Q: The target is a DUF4065 domain-containing protein from Eubacteriales.

Target sequence: MYDVINLSEYIITKCIKENHLINSMQLQYILYYIQKAFLIEKDKLAFLDDIRVKAWGPAISSVYDRYCGYGTMPIFFSPAKYNVAKEDKQLIDSIIESKRVLTPWDLAEELRRKDKVWKQIYKKGSGLFNKKIPVSLLKTTGGRNIWNIN

Starting nanobody, numbered sequentially along the chain: QVQLVESGGGLVQAGGSLRLSCAASRRTLSSYSMAWFRQAPGKEREFVAKILPGSGYTTYGDSVKGRFTISRDNAEYLVYLQMDSLKPEDTAVYYCAAVLGITLENPEEYYEYWGQGTQVTVSS

A model of the two together, with the target as the first chain:
């Protein structure tokens, strides 16, 4: 389990080093997918911070506060001091590499089309706006309307 | 569109080994999550193994964990399923499946492209 800012700086450092910069919105999406992946593949949390539903996508408040000064510009600086555990690196890196090539618009569209939590948000309107996404919903692997099950 | 072709199926004795291959007809598989599923007669299609794009994180179904290995070739044109210590209950049609990017769930509905399948028969 990681401090979410340390994980964010790992992600940013990897993207800078590999000459594929990301912005704050892409970072939020990547963190969303990492948390979901940890719950599905490892049955544990990557970080403790809540992921909330915003009109523009998933949001972690502390990550927004840390990087909002970049606006829509790529994040081009990180102290590069943070590492992930050896057993987690392959999963985390796969997600970073797959998602950083998508624009914030592409990532939002992917969530709308493929992600069960976000399909429900777009289908039902804003009833879920500003709510914490429950861990149980992030773990769901079935094809049913997740919010109706609970 | 992606057209997938499996190969390497056949008849093998229990305890033996077999390697399946999956190729896209017109492109590399480097940006795709790739999976193997199998379907035995009278049963539902079952997840076998998955490999994510990029660094290549792998996941296995419980019934094959420790015996099967999914991998990509160095050029990322092929995805393999190495099947060791085969049992009669591994007898099935094996399907290669693909989706662009990462899929985190294992249900078959998340995969967009499917091969026609290759028969694996394990004699007792």
């Amino acid at each position: 389990m990681y401090d979410v800012i340390n994980l964010s700086e790992y992600i940013i450092t990897k993207c800078i080093k590999e000459n594929h910069l990301i912005n704050s919105m892409q970072l939020q999406y990547i963190l969303y997918y990492i948390q979901k992946a940890f719950l599905i593949e490892k049955d544990k949390l990557a970080f403790l911070d809540d992921i909330r539903v915003k009109a523009w996508g998933p949001a972690i408040s502390s990550v927004y506060d840390r990087y909002c000064g970049y606006g829509t510009m790529p994040i081009f600086f990180s102290p590069a001091k943070y590492n992930v555990a050896k057993e987690d690196k392959q999963l985390i890196d796969s997600i970073i590499e797959s998602k950083r090539v998508l624009t914030p618009w592409d990532l939002a569209e992917e969530l709308r089309r493929k992600d069960k939590v976000w399909k429900q948000i777009y289908k039902k309107g804003s009833g879920l706006f500003n709510k914490k996404i429950p861990v149980s919903l992030l773990k769901t692997t079935g094809g049913r309307n997740i919010w109706n099950i609970n | 569109q992606v057209q997938l072709v499996e190969s390497g199926g056949g008849l093998v004795q229990a305890g033996g080994s077999l390697r399946l291959s999956c190729a896209a007809s017109r492109r590399t598989l480097s940006s795709y999550s790739m999976a193997w599923f199998r379907q035995a007669p009278g049963k539902e299609r079952e997840f076998v193994a998955k490999i994510l794009p990029g660094s290549g994180y792998t996941t296995y179904g419980d019934s094959v964990k420790g015996r099967f290995t999914i991998s990509r070739d160095n050029a990322e044109y092929l995805v393999y399923l190495q099947m060791d210590s085969l049992k009669p209950e591994d007898t099935a049609v094996y399907y290669c499946a693909a989706v662009l990017g990462i899929t985190l769930e294992n249900p078959e509905e998340y995969y967009e492209y499917w091969g026609q399948g290759t028969q694996v028969t394990v004699s007792s």

A: Nothing here is measured in a lab: the structures and the effect of each mutation are all computed predictions.

Q: What does E109K do in the binder's CDR3?

A: It scores about level with the start, which remains the running best. Neither Glu109 nor Lys109 keeps a contact with the target, which may be why reversing the charge matters so little.

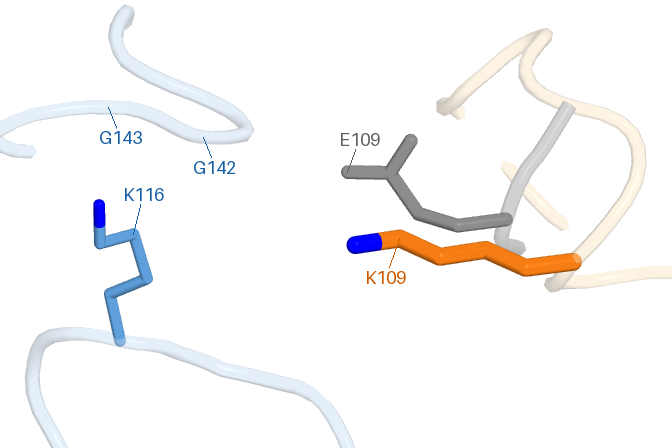
E109K, with the old side chain in gray, the new one in orange, and target Lys116, Gly142 and Gly143 in blue. The close-ups each come from a single predicted structure, whose polar contacts are dashed; only those that persist from model to model count as bonds in the text.

Q: What about S31R/I102L, in CDR1 and CDR3?

A: The calculation favors the pair, making it the running best. Binder Ile102 lies against Ser94, Ile95 and Ser98 on a target helix; Leu102 keeps the latter two and reaches Lys99. Position 31 has no stable contact either way, so leucine's different branching is the likelier cause, though this step doesn't isolate it.

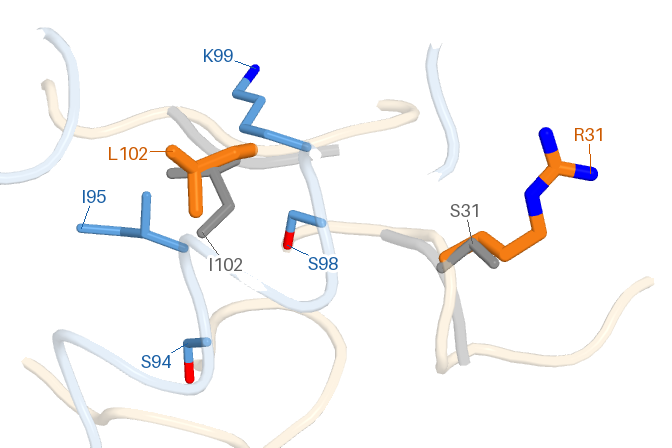
I102L and S31R, with target Ser94, Ile95, Ser98 and Lys99.

Q: And L102R/E105K, both in CDR3?

A: It scores far below the running best and is dropped. Beforehand, Leu102 rests on the target helix and Glu105 hydrogen-bonds to target Thr141. The variant can't be placed reliably, so its contacts are unknown. A charge beside the target's hydrophobic Ile95 could be costly, as could the reversal at 105.

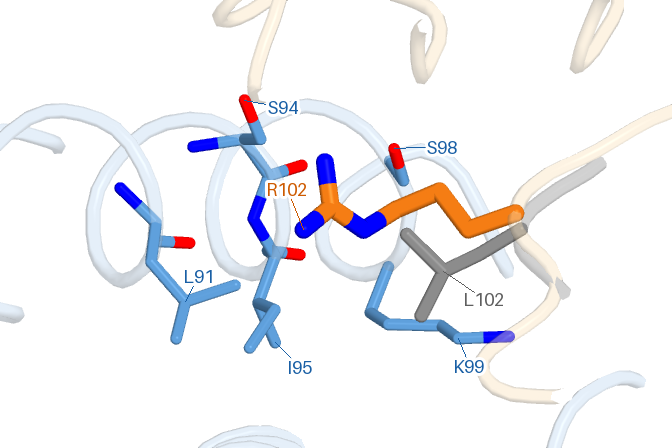
L102R laid onto the earlier design's pose, with target Leu91, Ser94, Ile95, Ser98 and Lys99.

Q: How does L100N/Y110D fare in the same loop?

A: It is favored and carried forward. Leu100 only grazes target Lys114, and Tyr110 target Thr141. Neither replacement makes a lasting contact here, and Leu102 loses target Ser98, so the contacts don't explain the gain.

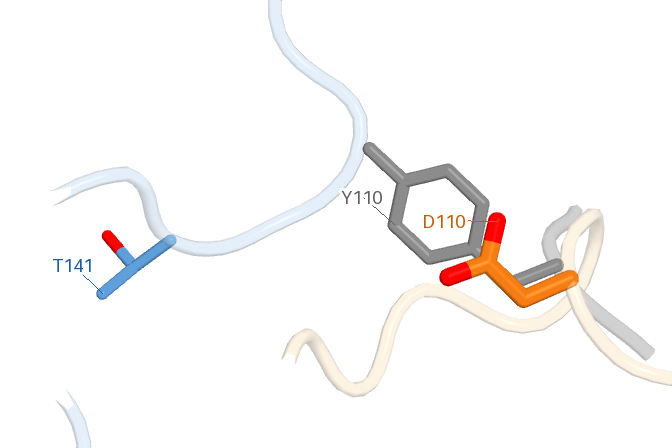
Y110D, with target Thr141.

Q: What happens with G56T/L102E, in CDR2 and CDR3?

A: The calculation strongly disfavors it, so neither mutation stays. In the running best, Gly56 makes backbone hydrogen bonds to target Gln90 and Ser94, while Leu102 meets target Ile95 and Lys99. No dependable complex emerges for the variant. Threonine may strain CDR2, or glutamate may sit poorly against Ile95.

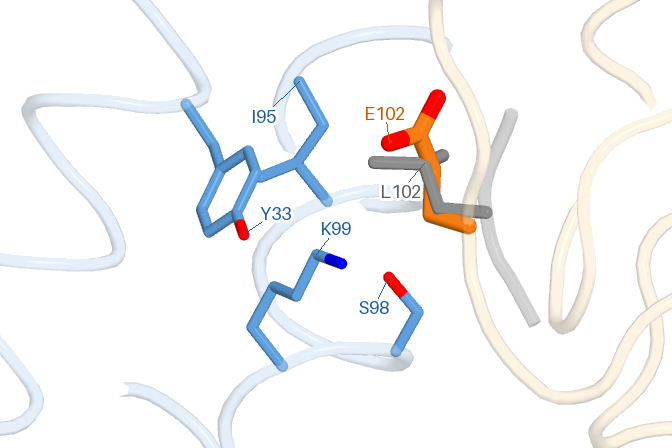
L102E, with target Tyr33, Ile95, Ser98 and Lys99.

Q: And L102P alone?

A: It scores far below the running best and is discarded. Leucine's packing against target Ile95 and Lys99 gives way to an uncertain binding arrangement. This time position 102 alone is responsible, probably because proline has less reach and constrains the backbone.

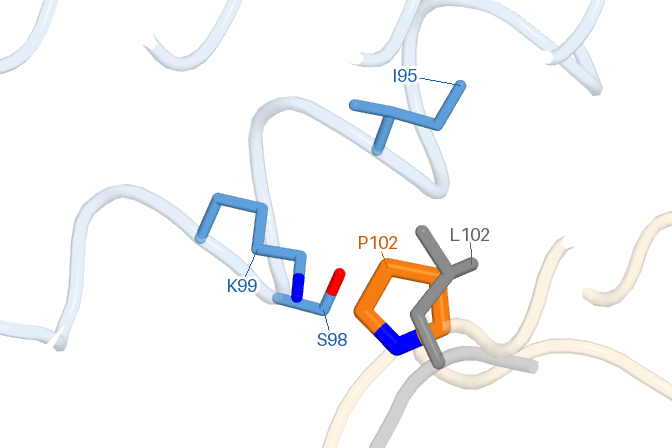
L102P, with target Ile95, Ser98 and Lys99.

Q: What does S55A do in CDR2?

A: It scores above the running best and replaces it. Ser55's hydroxyl hydrogen-bonds to target Glu97. Ala55 gives that up, but keeps the backbone bonds to target Gln90 and Glu97 and nestles against Ser94 as well as Asp93. Binder Pro53 also picks up target Ser98. A snug methyl group seems to suit this spot better than a polar one.

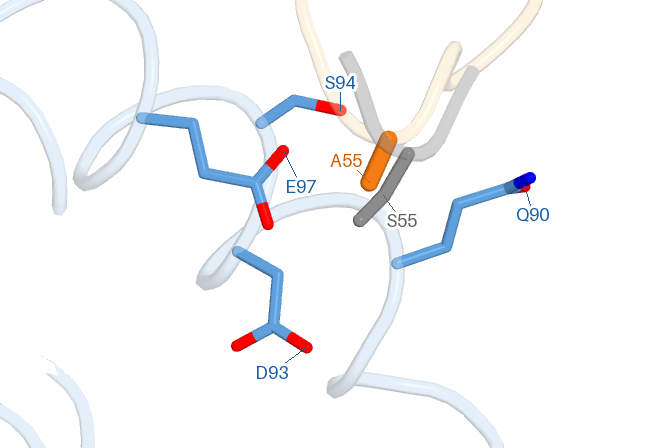
S55A, with target Gln90, Asp93, Ser94 and Glu97.

Q: What about G54S/T58R, nearby?

A: This step is disfavored and isn't kept. Gly54 hardly reaches target Glu97, whereas Ser54 presses against it; Arg58, like Thr58, only brushes target Gln90. The loop may miss glycine's flexibility, but either mutation could be responsible.

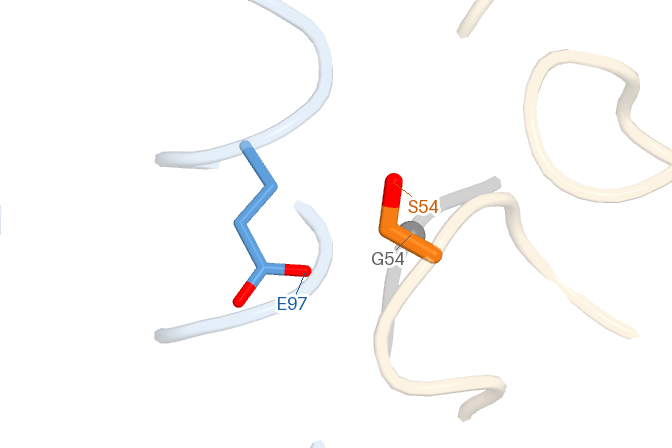
G54S, with target Glu97.

Q: And T58P/T103N, in CDR2 and CDR3?

A: The pair is favored and becomes the running best. Position 58 still just skims target Gln90, and 103 has no regular partner before or after. Proline might steady CDR2, but the contacts offer no explanation.

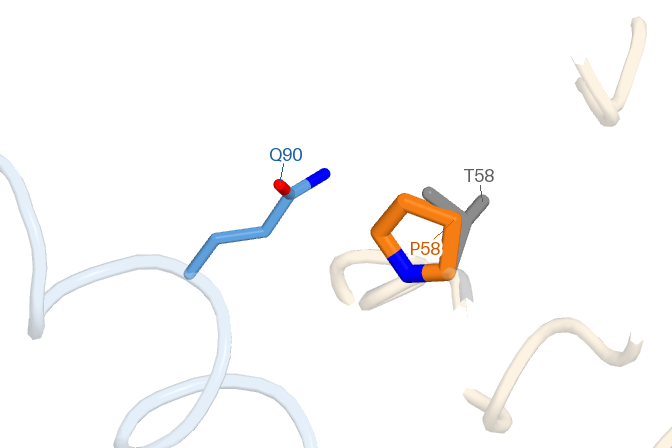
T58P, with target Gln90.

Q: How does G56K fare?

A: It scores below the running best, so glycine stays. Lys56 retains the backbone hydrogen bonds to target Gln90 and Ser94, and new ones link binder Ala55 to target Ser94 and binder Asn100 to target Lys114. Those contacts don't account for the decline; perhaps the backbone here adopts a shape that comes more easily to glycine.

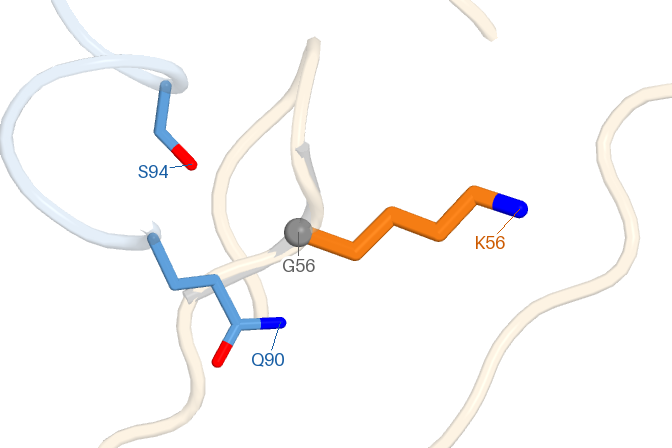
G56K, with target Gln90 and Ser94.

Q: What about two tyrosines, A55Y/G56Y?

A: They are heavily disfavored and set aside. Tyr55 gains a hydrogen bond to target Lys14 and leans on Glu97, but loses its backbone bond to that glutamate. Binder positions 56 and 57 lose their backbone bonds to target Ser94, and Pro53 leaves target Ser98. The rings probably keep the loop from settling against the helix.

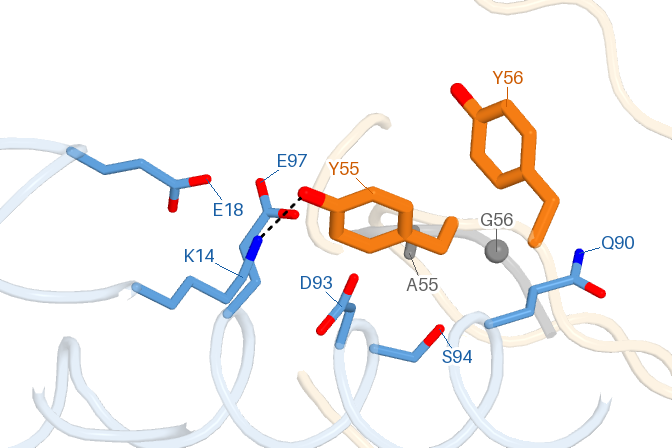
A55Y/G56Y, with target Lys14, Glu18, Gln90, Asp93, Ser94 and Glu97.

Q: What comes of Y57V/E105Q, in CDR2 and CDR3?

A: It falls far below the running best, which stands. Tyr57 lies against target Glu41, Gln90 and Leu91. Glu105, though near the target's acidic Asp115, forms salt bridges with its Lys36 and Lys116. The variant has no trustworthy placement. Valine would cover less surface and glutamine cannot form salt bridges, so either loss may matter.

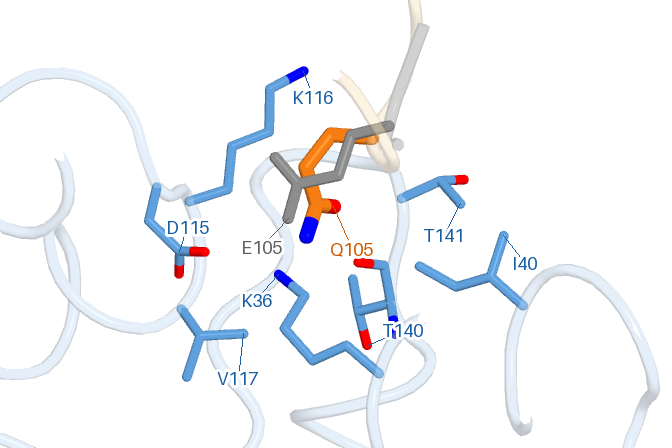
E105Q, with target Lys36, Ile40, Asp115, Lys116, Val117, Thr140 and Thr141.

Q: And L52M/A55G, within CDR2?

A: The calculation disfavors it, and it is dropped. Leu52 touches target Ser94, and Met52 adds Leu91 and Ile95. Gly55 keeps its backbone bonds but loses alanine's packing against target Asp93 and Ser94. The missing methyl may outweigh methionine's reach, although the two effects aren't separated.

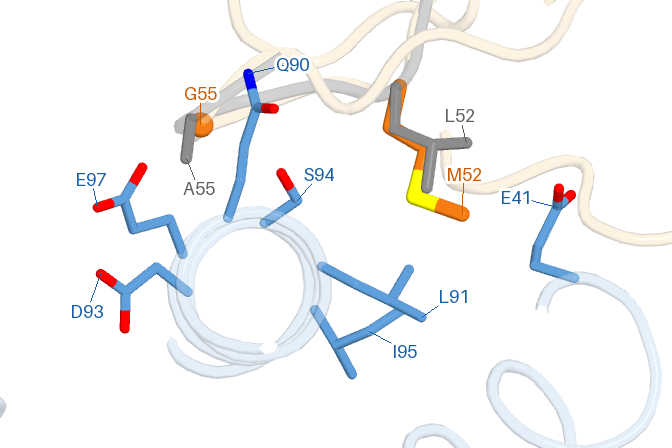
L52M/A55G, with target Glu41, Gln90, Leu91, Asp93, Ser94, Ile95 and Glu97.

Q: What does Y57K/L104F do?

A: It scores far below the running best and goes no further. It replaces both the Tyr57 ring beside target Leu91 and CDR3's Leu104, which fits against target Lys36 and Ala37. The resulting complex is too uncertain to read. Lysine may be a poor substitute for a flat ring, even near target Glu41, or phenylalanine may be too bulky.

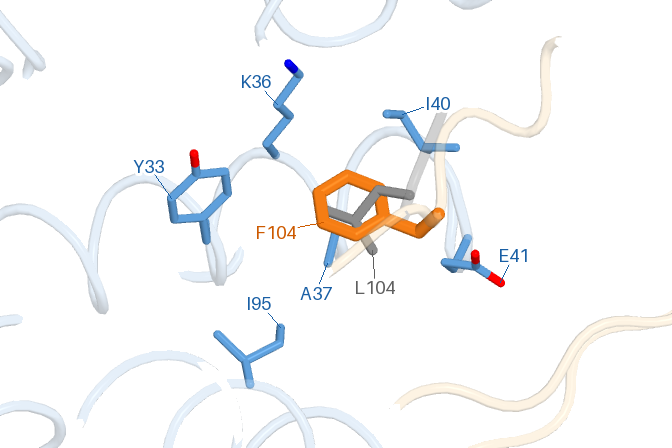
L104F, with target Tyr33, Lys36, Ala37, Ile40, Glu41 and Ile95.

Q: How about S33T/P107G, in CDR1 and CDR3?

A: It is favored and takes over as the running best. Binder position 33 holds no contact with either side chain. Gly107 loses proline's faint touch on target Lys116, and Glu105 loses its salt bridge to target Lys36. The contacts leave the gain unexplained, though glycine might let CDR3 settle differently.

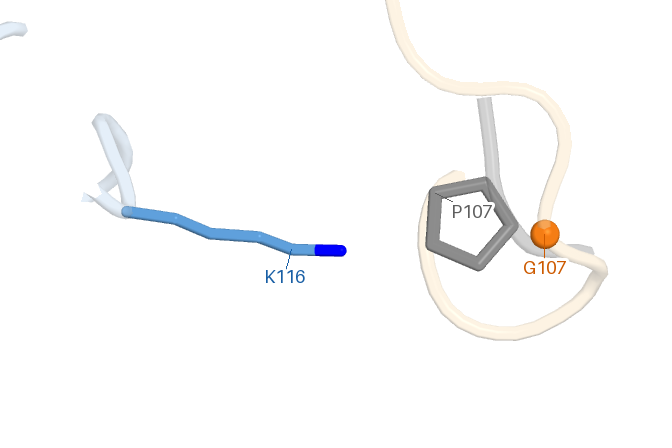
P107G, with target Lys116.

Q: And G54T/D110G?

A: It scores below the running best and isn't adopted. Thr54 packs against and hydrogen-bonds to target Glu97, which Gly54 scarcely meets. Asp110 by now forms a salt bridge with target Lys116, and Gly110 loses it. That may be the cost, but both steps that enlarge position 54 are disfavored, so threonine could share the blame.

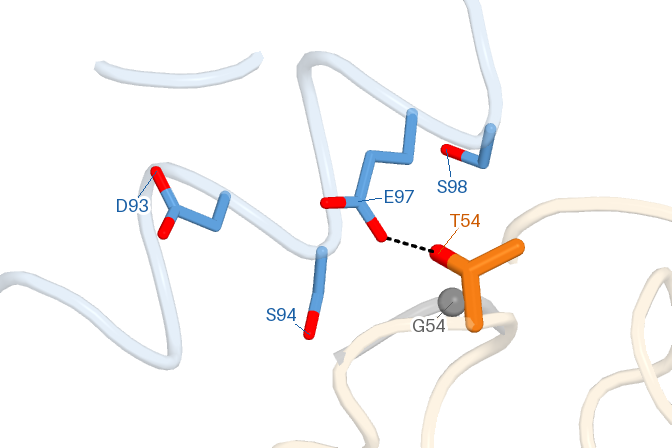
G54T, with target Asp93, Ser94, Glu97 and Ser98.

Q: Which design is best overall?

A: The one carrying S31R/S33T/S55A/T58P/L100N/I102L/T103N/P107G/Y110D. It scores far above the start, and its interface is predicted with confidence.

Its sequence: QVQLVESGGGLVQAGGSLRLSCAASRRTLSRYTMAWFRQAPGKEREFVAKILPGAGYPTYGDSVKGRFTISRDNAEYLVYLQMDSLKPEDTAVYYCAAVNGLNLENGEEDYEYWGQGTQVTVSS

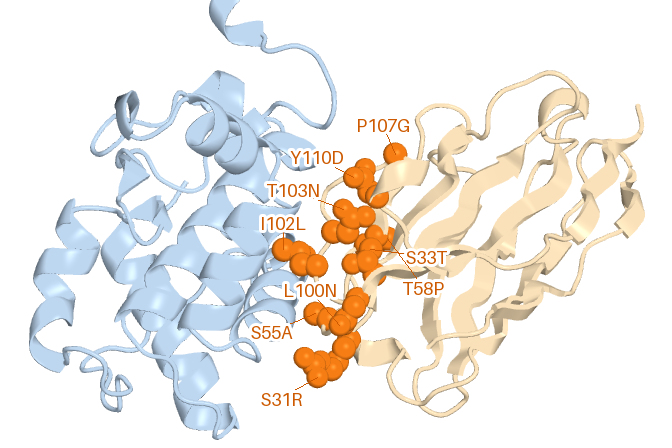
The final complex, with the target in pale blue, the binder in pale orange, and side chains that differ from the start as orange spheres.

Q: What does this target want from a binder?

A: The predictions favor a CDR2 lying close along the target helix, its backbone hydrogen-bonded to Gln90, Ser94 and Glu97. That suggests small binder residues: Ala55, Gly56 and probably Gly54. Around them, Leu52, Pro53 and Tyr57 supply packing, while Lys50 and Thr59, never varied, form a salt bridge and a hydrogen bond with target Glu41.

In CDR3, they favor hydrophobic Leu102 against target Tyr33, Ile95 and Lys99. The best design also sets Leu104 against target Lys36, Ala37 and Ile40, and acidic Glu105 and Asp110 against target Lys116, though none of these three binder residues is changed alone.

The calculation disfavors proline at 102, lysine at 56 and paired tyrosines at 55 and 56. Charge at 102 and replacement of Tyr57, Leu104 or Glu105 also look risky, on the evidence of combined mutations. Added contacts alone are a poor guide, since several disfavored variants gain some and several favored ones gain none.